The target was a DUF2750 domain-containing protein from Prevotellaceae. Its binding site combined several strands with their neighbouring loops and one face of a helix.

Target sequence: MKVSKQEIEAVTALSPEERYGYFIKRICDWEQVWGLFEDDCIVLNEAKNGKLYVLLFPFEDFASHYATNTKGMQTTSYRSFDIHKFVETIMKKLQANNVSNALVFPVPHGYGLNVTMEEIVEDIKNELKNYE

Starting nanobody: QVQLQESGGGLVQAGGSLRLSCAASGRITSFYRMGWFRQAPGKEREFVAAISLLDGSSYDADSVKGRFAISRDNAKNTVYLQMNSLKPEDTAVYYCAARSLAIDLDLGRIDFYWGQGTQVTVSS

All structures and binding effects here were computed, and none was measured experimentally. Numbering is sequential along each chain, rather than by an antibody scheme.

At the start, the binder's CDR3 paired with a target strand through backbone hydrogen bonds, L101 to target L44 and I103 to target I42. Binder R33 and R99 formed salt bridges with target E46, while CDR2 lay against the target's loops. Each mutant was made from the best design so far, the template.

## Mutant 1: I110V

With I110V, predicted binding came out weaker than for the starting template. The isoleucine had rested against target L44 and N97 and made a backbone hydrogen bond to N97. Valine held no steady contact, the pose shifted, and binder R99 lost its salt bridge. The shorter side chain probably could not fill the space.

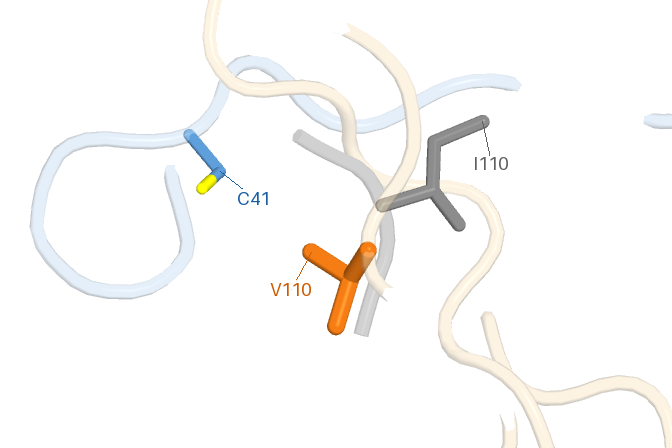
I110V near target C41, with the old binder laid onto the new pose, the old side chain gray, the new one orange and target residues blue. In every panel, a dashed line is a polar contact in that particular model; a bond that most other predictions lack is treated as absent in the text.

## Mutant 2: Y32F, A102L

The Y32F/A102L variant showed improved predicted binding and became the template. Alanine had reached only target C41, whereas leucine also covered E38 and V43. Position 32 made no steady contact either way, so extra burial at 102 was the likelier cause, although neither swap was tested alone.

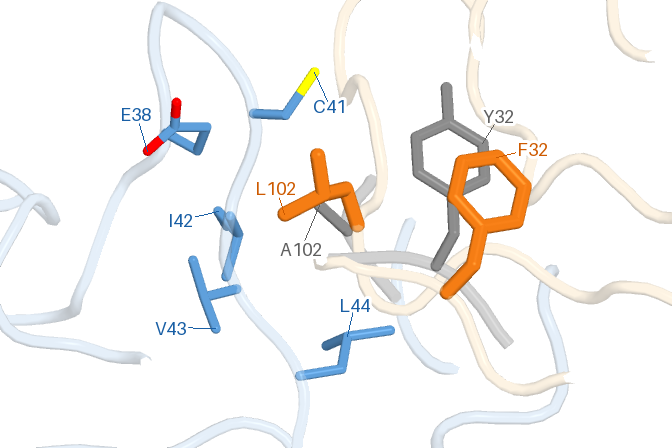
A102L and Y32F, with target E38, C41 and V43.

## Mutant 3: R99G

Honestly, the R99G mutant looked like a wash in the prediction, and the template stayed. Glycine gave up the salt bridge to target E46, a hydrogen bond to the G50 backbone and contact with target L52. These apparently added little on balance, perhaps because binder R33 also paired with E46.

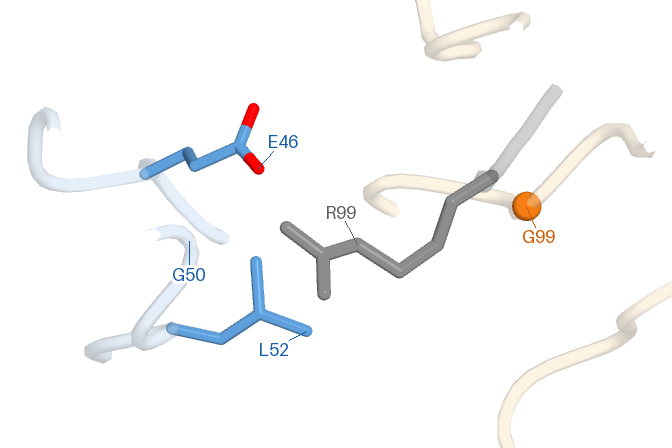
R99G beside target E46, G50 and L52.

## Mutant 4: L54I, L102A, I103L, I110R

Our model suggested that L54I, L102A, I103L and I110R together hardly affected recognition of the target, so none was kept. I54 and R110 only grazed the surface, A102 lost target E38, and L103 kept its backbone bond but left target L44. A new hydrogen bond from binder T29 to E38 may have compensated, or the swaps may have offset one another.

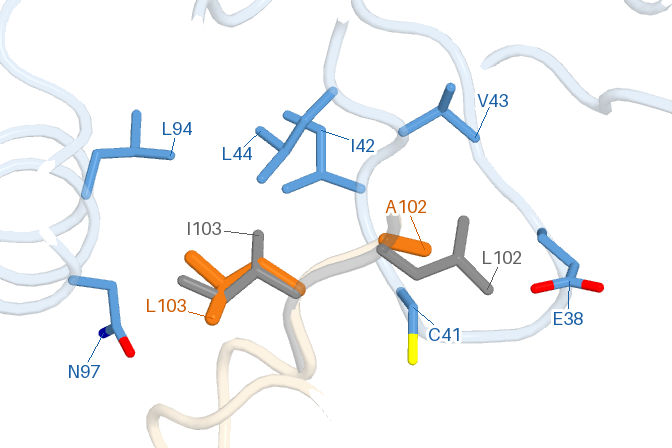
I103L and L102A, with target E38, I42, L44 and L94.

## Mutant 5: R99L

With R99L, computed binding came out weaker than for the template. Leucine still touched target L52 but lost the polar links to E46 and G50. Glycine had lost those without penalty, so the trouble may instead have been nonpolar bulk beside the charged E46.

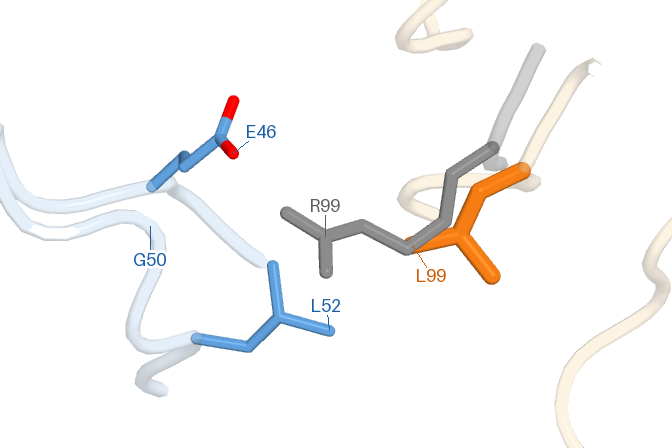
R99L beside target E46, G50 and L52.

## Mutant 6: D104S, L105M

The D104S/L105M variant showed essentially unchanged predicted binding and was set aside. Serine only brushed target C41, where aspartate had rested. Methionine lost target F81 but kept I42, I90 and K93, suggesting that this largely hydrophobic patch could accept another nonpolar side chain of similar size.

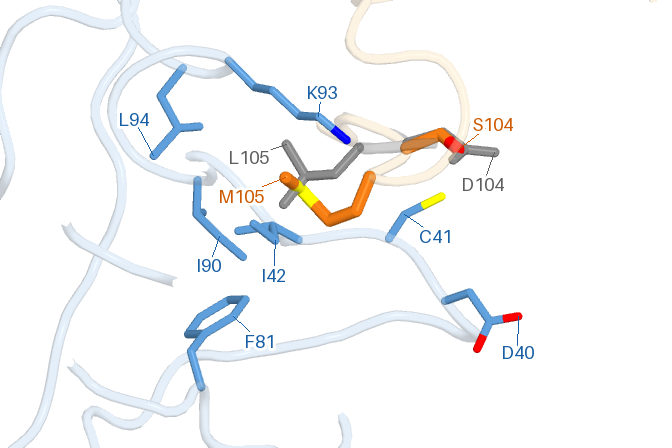
L105M and D104S, with target C41, I42, F81, I90 and K93.

## Mutant 7: Y59A, L102P

The Y59A/L102P mutant frankly looked like a large step backward in the model. Binder Y59 had hydrogen-bonded to the target backbone at K48 and G50, and L102 had covered target E38, C41 and V43. The mutant could not be placed reliably, leaving its contacts unknown. Proline may have distorted the paired stretch of CDR3, but losing the tyrosine could also have mattered.

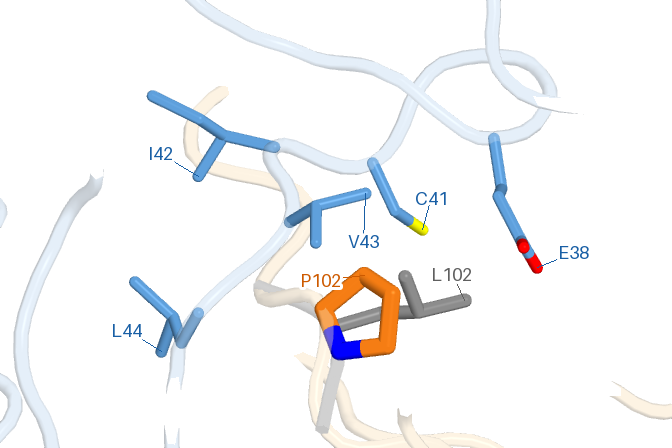
L102P, with target E38 and C41 through L44.

## Mutant 8: L102Q

Our model suggested that L102Q hindered recognition of the target. Glutamine kept target C41 but lost E38 and V43. Its neutral amide apparently offered nothing to replace leucine's nonpolar packing, and the template stood.

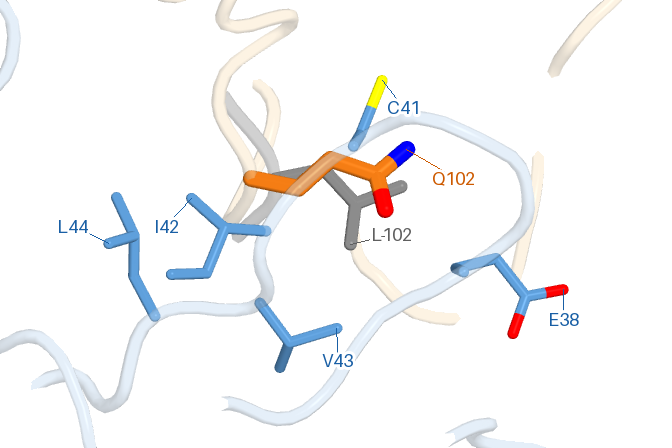
L102Q beside target E38, C41 and V43.

## Mutant 9: F31W, R99V, L102I, I110D

With F31W, R99V, L102I and I110D, predicted binding came out far weaker than for the template. W31 and I102 kept their predecessors' partners, but V99 only skimmed target E46 and L52, and D110 let go of target L44 and N97. That cast suspicion on the latter two swaps, since aspartate suits a leucine neighbour poorly and valine cannot pair with glutamate, though neither was isolated.

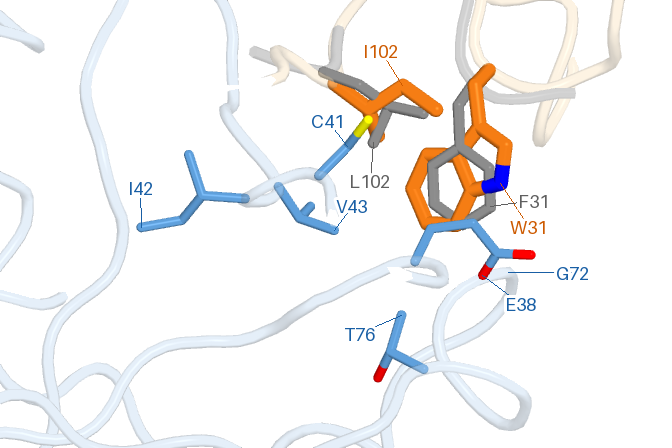
L102I and F31W, with target E38, C41, V43 and T76.

## Mutant 10: I103L

The I103L variant showed improved binding in the model and became the template. Leucine kept the backbone bond to target I42 and the packing against I42 and L94, while trading L44 and N97 for K93 in this structure. Moving the branch point outward may have fitted the side chain better against the helix. In mutant 4, the accompanying swaps had presumably masked this benefit.

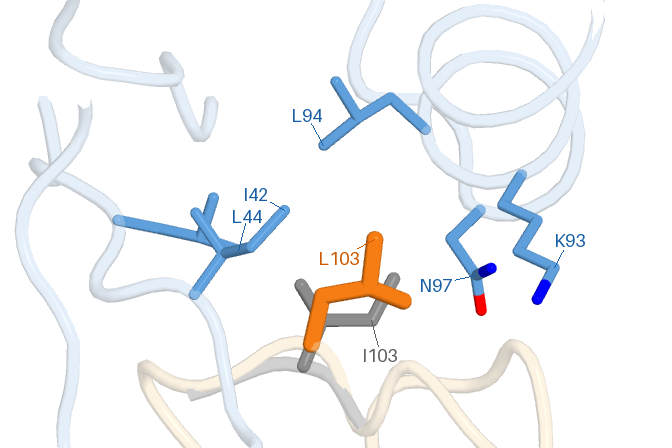
I103L among target I42, L44, K93, L94 and N97.

## Mutant 11: T29S, L102R

Honestly, the T29S/L102R mutant looked no different in predicted binding, and it was not kept. S29 gained a hydrogen bond to target E38, and R102 formed a salt bridge with that glutamate while losing target V43. Binder R27 also paired with target D39, but binder R99 lost target G50 and L52. The gains and losses seemed to cancel.

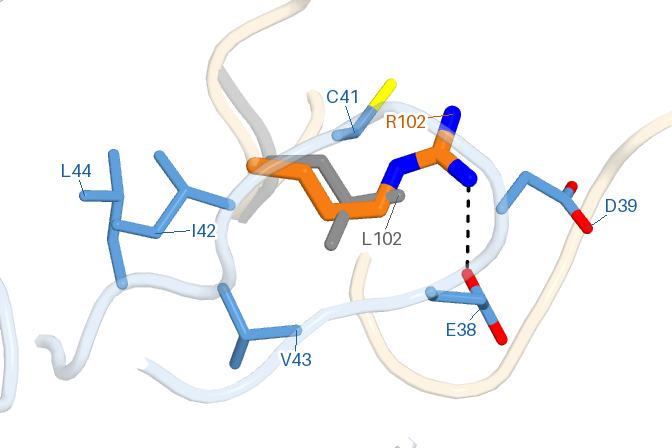
L102R beside target E38, D39, C41 and V43.

## Mutant 12: S52L, S57I, Y59F, L102R

Our model suggested that S52L, S57I, Y59F and L102R together enhanced recognition, and all four entered the template. Neither serine had made steady contact. Now binder L52 leaned on target E46, I57 grazed target K48, and F59 spanned both, where tyrosine had touched only K48. R102 again paired with target E38.

Because L102R had brought no net gain alongside T29S, the CDR2 swaps were plausible contributors, though none was isolated. Glutamate and lysine have aliphatic stems that nonpolar side chains can cover while leaving the charged tips free.

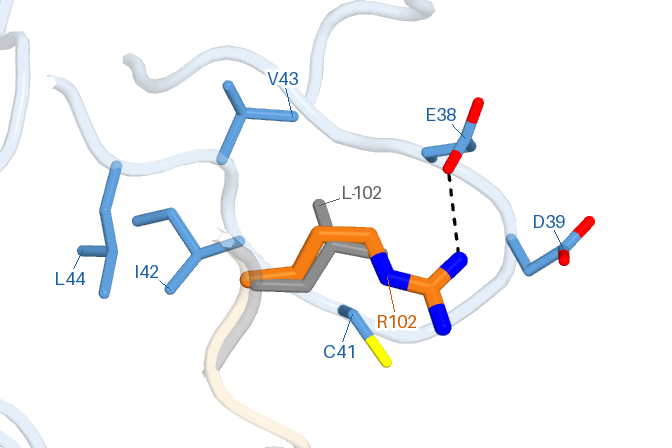
L102R, with target E38, D39 and C41 through L44.

## Mutant 13: D106R

With D106R, computed binding came out about equal to the template's, so aspartate stayed. It had only brushed target K93, and arginine found no steady partner. Tolerance of a charge reversal suggested that this position contributed little.

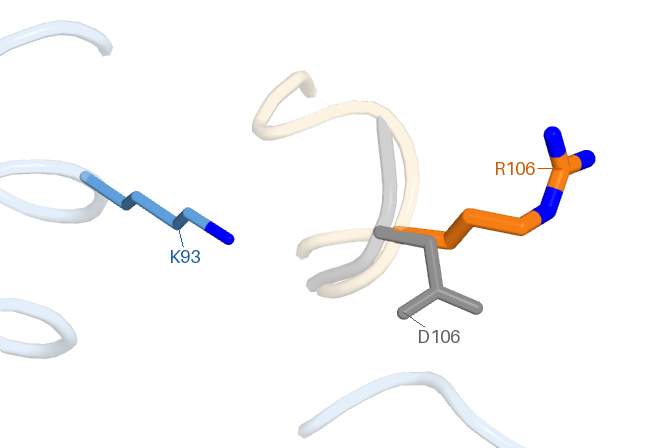
D106R near target K93.

## Mutant 14: F31L

The F31L variant showed practically unchanged predicted binding and was not carried forward. Leucine retained target E38, V43 and M73 but lost T76, while binder S30 gained a hydrogen bond to the backbone of target G72. Nonpolar bulk seemed sufficient here even without a ring.

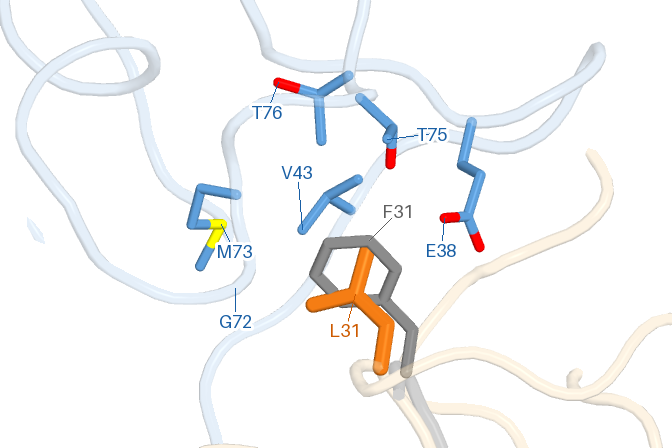
F31L among target E38, V43, M73 and T76.

## Mutant 15: L101P

Frankly, the L101P mutant looked like a major setback in the prediction. The backbone bond to target L44 survived, while binder T29 lost target E38 and binder F31 lost target T76. Those changes hardly explained so large a drop. Proline lacks an amide hydrogen and restricts the backbone, so it may have strained the strand pairing.

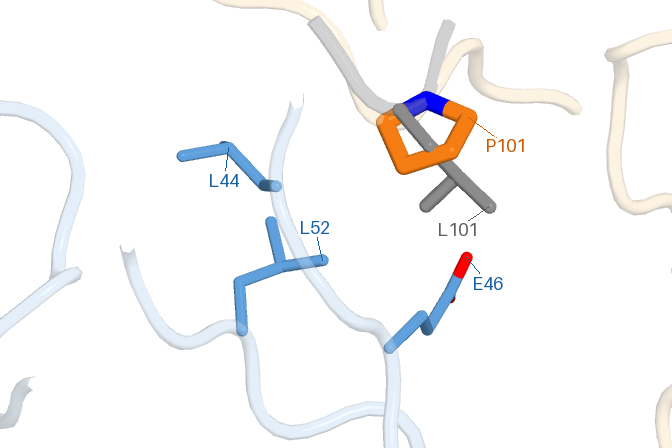
L101P beside target L44, E46 and L52.

## Mutant 16: F31Y, L54P, S58D, D104N

Our model suggested that F31Y, L54P, S58D and D104N together severely hindered recognition. Y31 kept only target M73, P54 lost target G72, and D58 lost the backbone hydrogen bond to target K48, while N104 still touched target C41. A hydroxyl in the phenylalanine's niche or a distorted CDR2 could have been responsible, but the effects could not be separated.

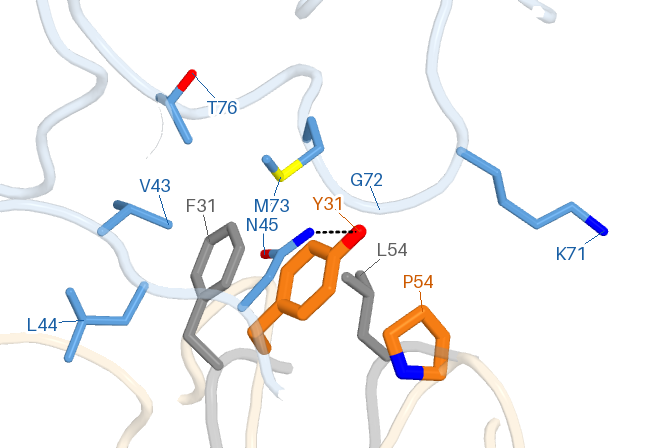
F31Y and L54P, with target V43, G72, M73 and T76.

## Mutant 17: F31R, R102G

With F31R and R102G, modelled binding came out weaker than for the template. R31 kept most of the ring's contacts and added hydrogen bonds to target N45 and the L44 backbone. G102 lost the salt bridge to target E38 and barely met the strand. Stripping that side chain may have outweighed the new bonds, although a charge at 31 could have carried its own cost.

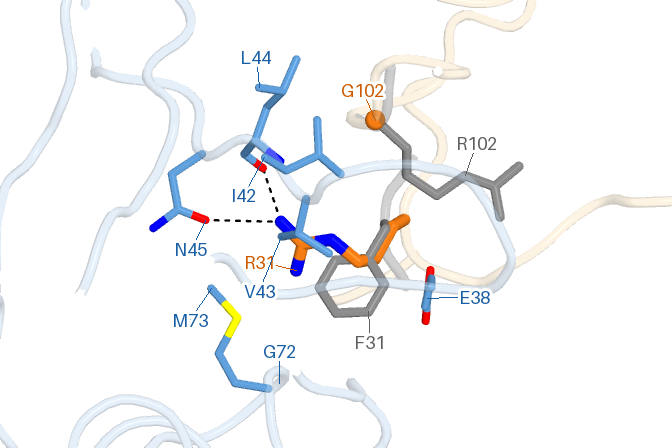
F31R and R102G, with target E38, V43, L44 and N45.

## Mutant 18: L54Q, L101A, L103V, I110Q

The L54Q/L101A/L103V/I110Q variant showed greatly reduced predicted binding. A101 and V103 preserved the backbone pairing, but valine lost side-chain contact with target I42, K93 and L94, lying against L44 and N97. Q54 left target G72, Q110 had no steady partner, and binder R27 and R99 lost their salt bridges. Backbone pairing apparently was not enough without the surrounding packing.

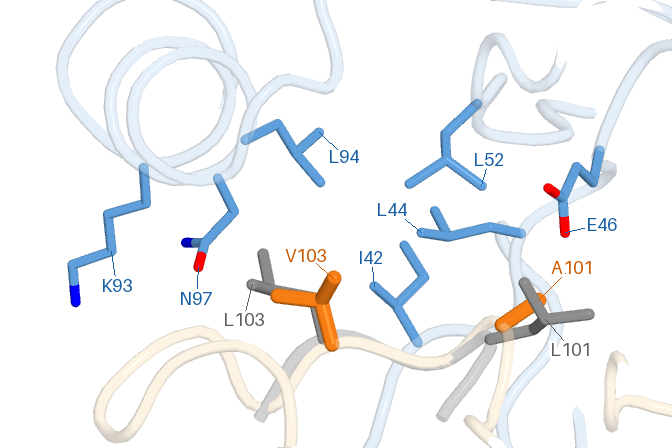
L103V and L101A, with target I42, L44, K93, L94 and N97.

## What the predictions favored

The best design was mutant 12, predicted to bind far better than the start. It carried Y32F, S52L, S57I, Y59F, A102R (by way of leucine) and I103L.

Final sequence: QVQLQESGGGLVQAGGSLRLSCAASGRITSFFRMGWFRQAPGKEREFVAAILLLDGISFDADSVKGRFAISRDNAKNTVYLQMNSLKPEDTAVYYCAARSLRLDLDLGRIDFYWGQGTQVTVSS

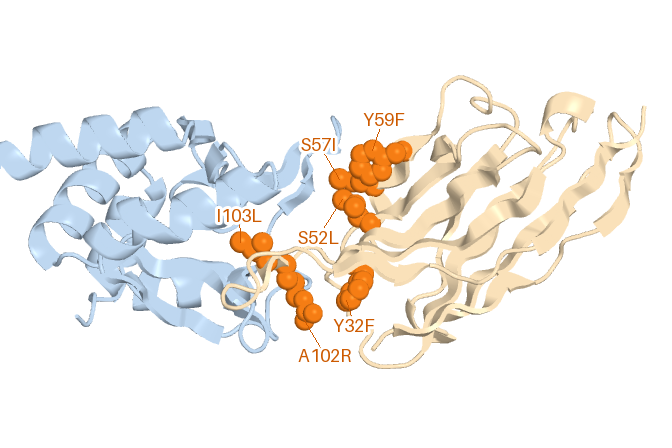
The final complex, with the target pale blue, the binder pale orange and side chains that differ from the start as orange spheres.

The predictions favored a CDR3 whose backbone at 101 and 103 paired with target L44 and I42, supported by hydrophobic side chains. That meant leucine at 103 against the helix, leucine or perhaps methionine at 105, and isoleucine at 110 over target L44 and N97. Binder position 102 did well with either leucine covering target V43 or arginine pairing with target E38.

Around that core, the model favored phenylalanine or leucine at binder 31 and, as a group, nonpolar residues at 52, 57 and 59 near target E46 and K48. Binder R33 paired with E46 but was never varied, while 99 tolerated glycine and 106 a charge reversal.

The predictions argued against proline at 101, glutamine at 102, leucine at 99 and valine at 110. Proline or glycine at 102, valine at 103 and aspartate or glutamine at 110 were also suspect, though they appeared only in combination with other swaps.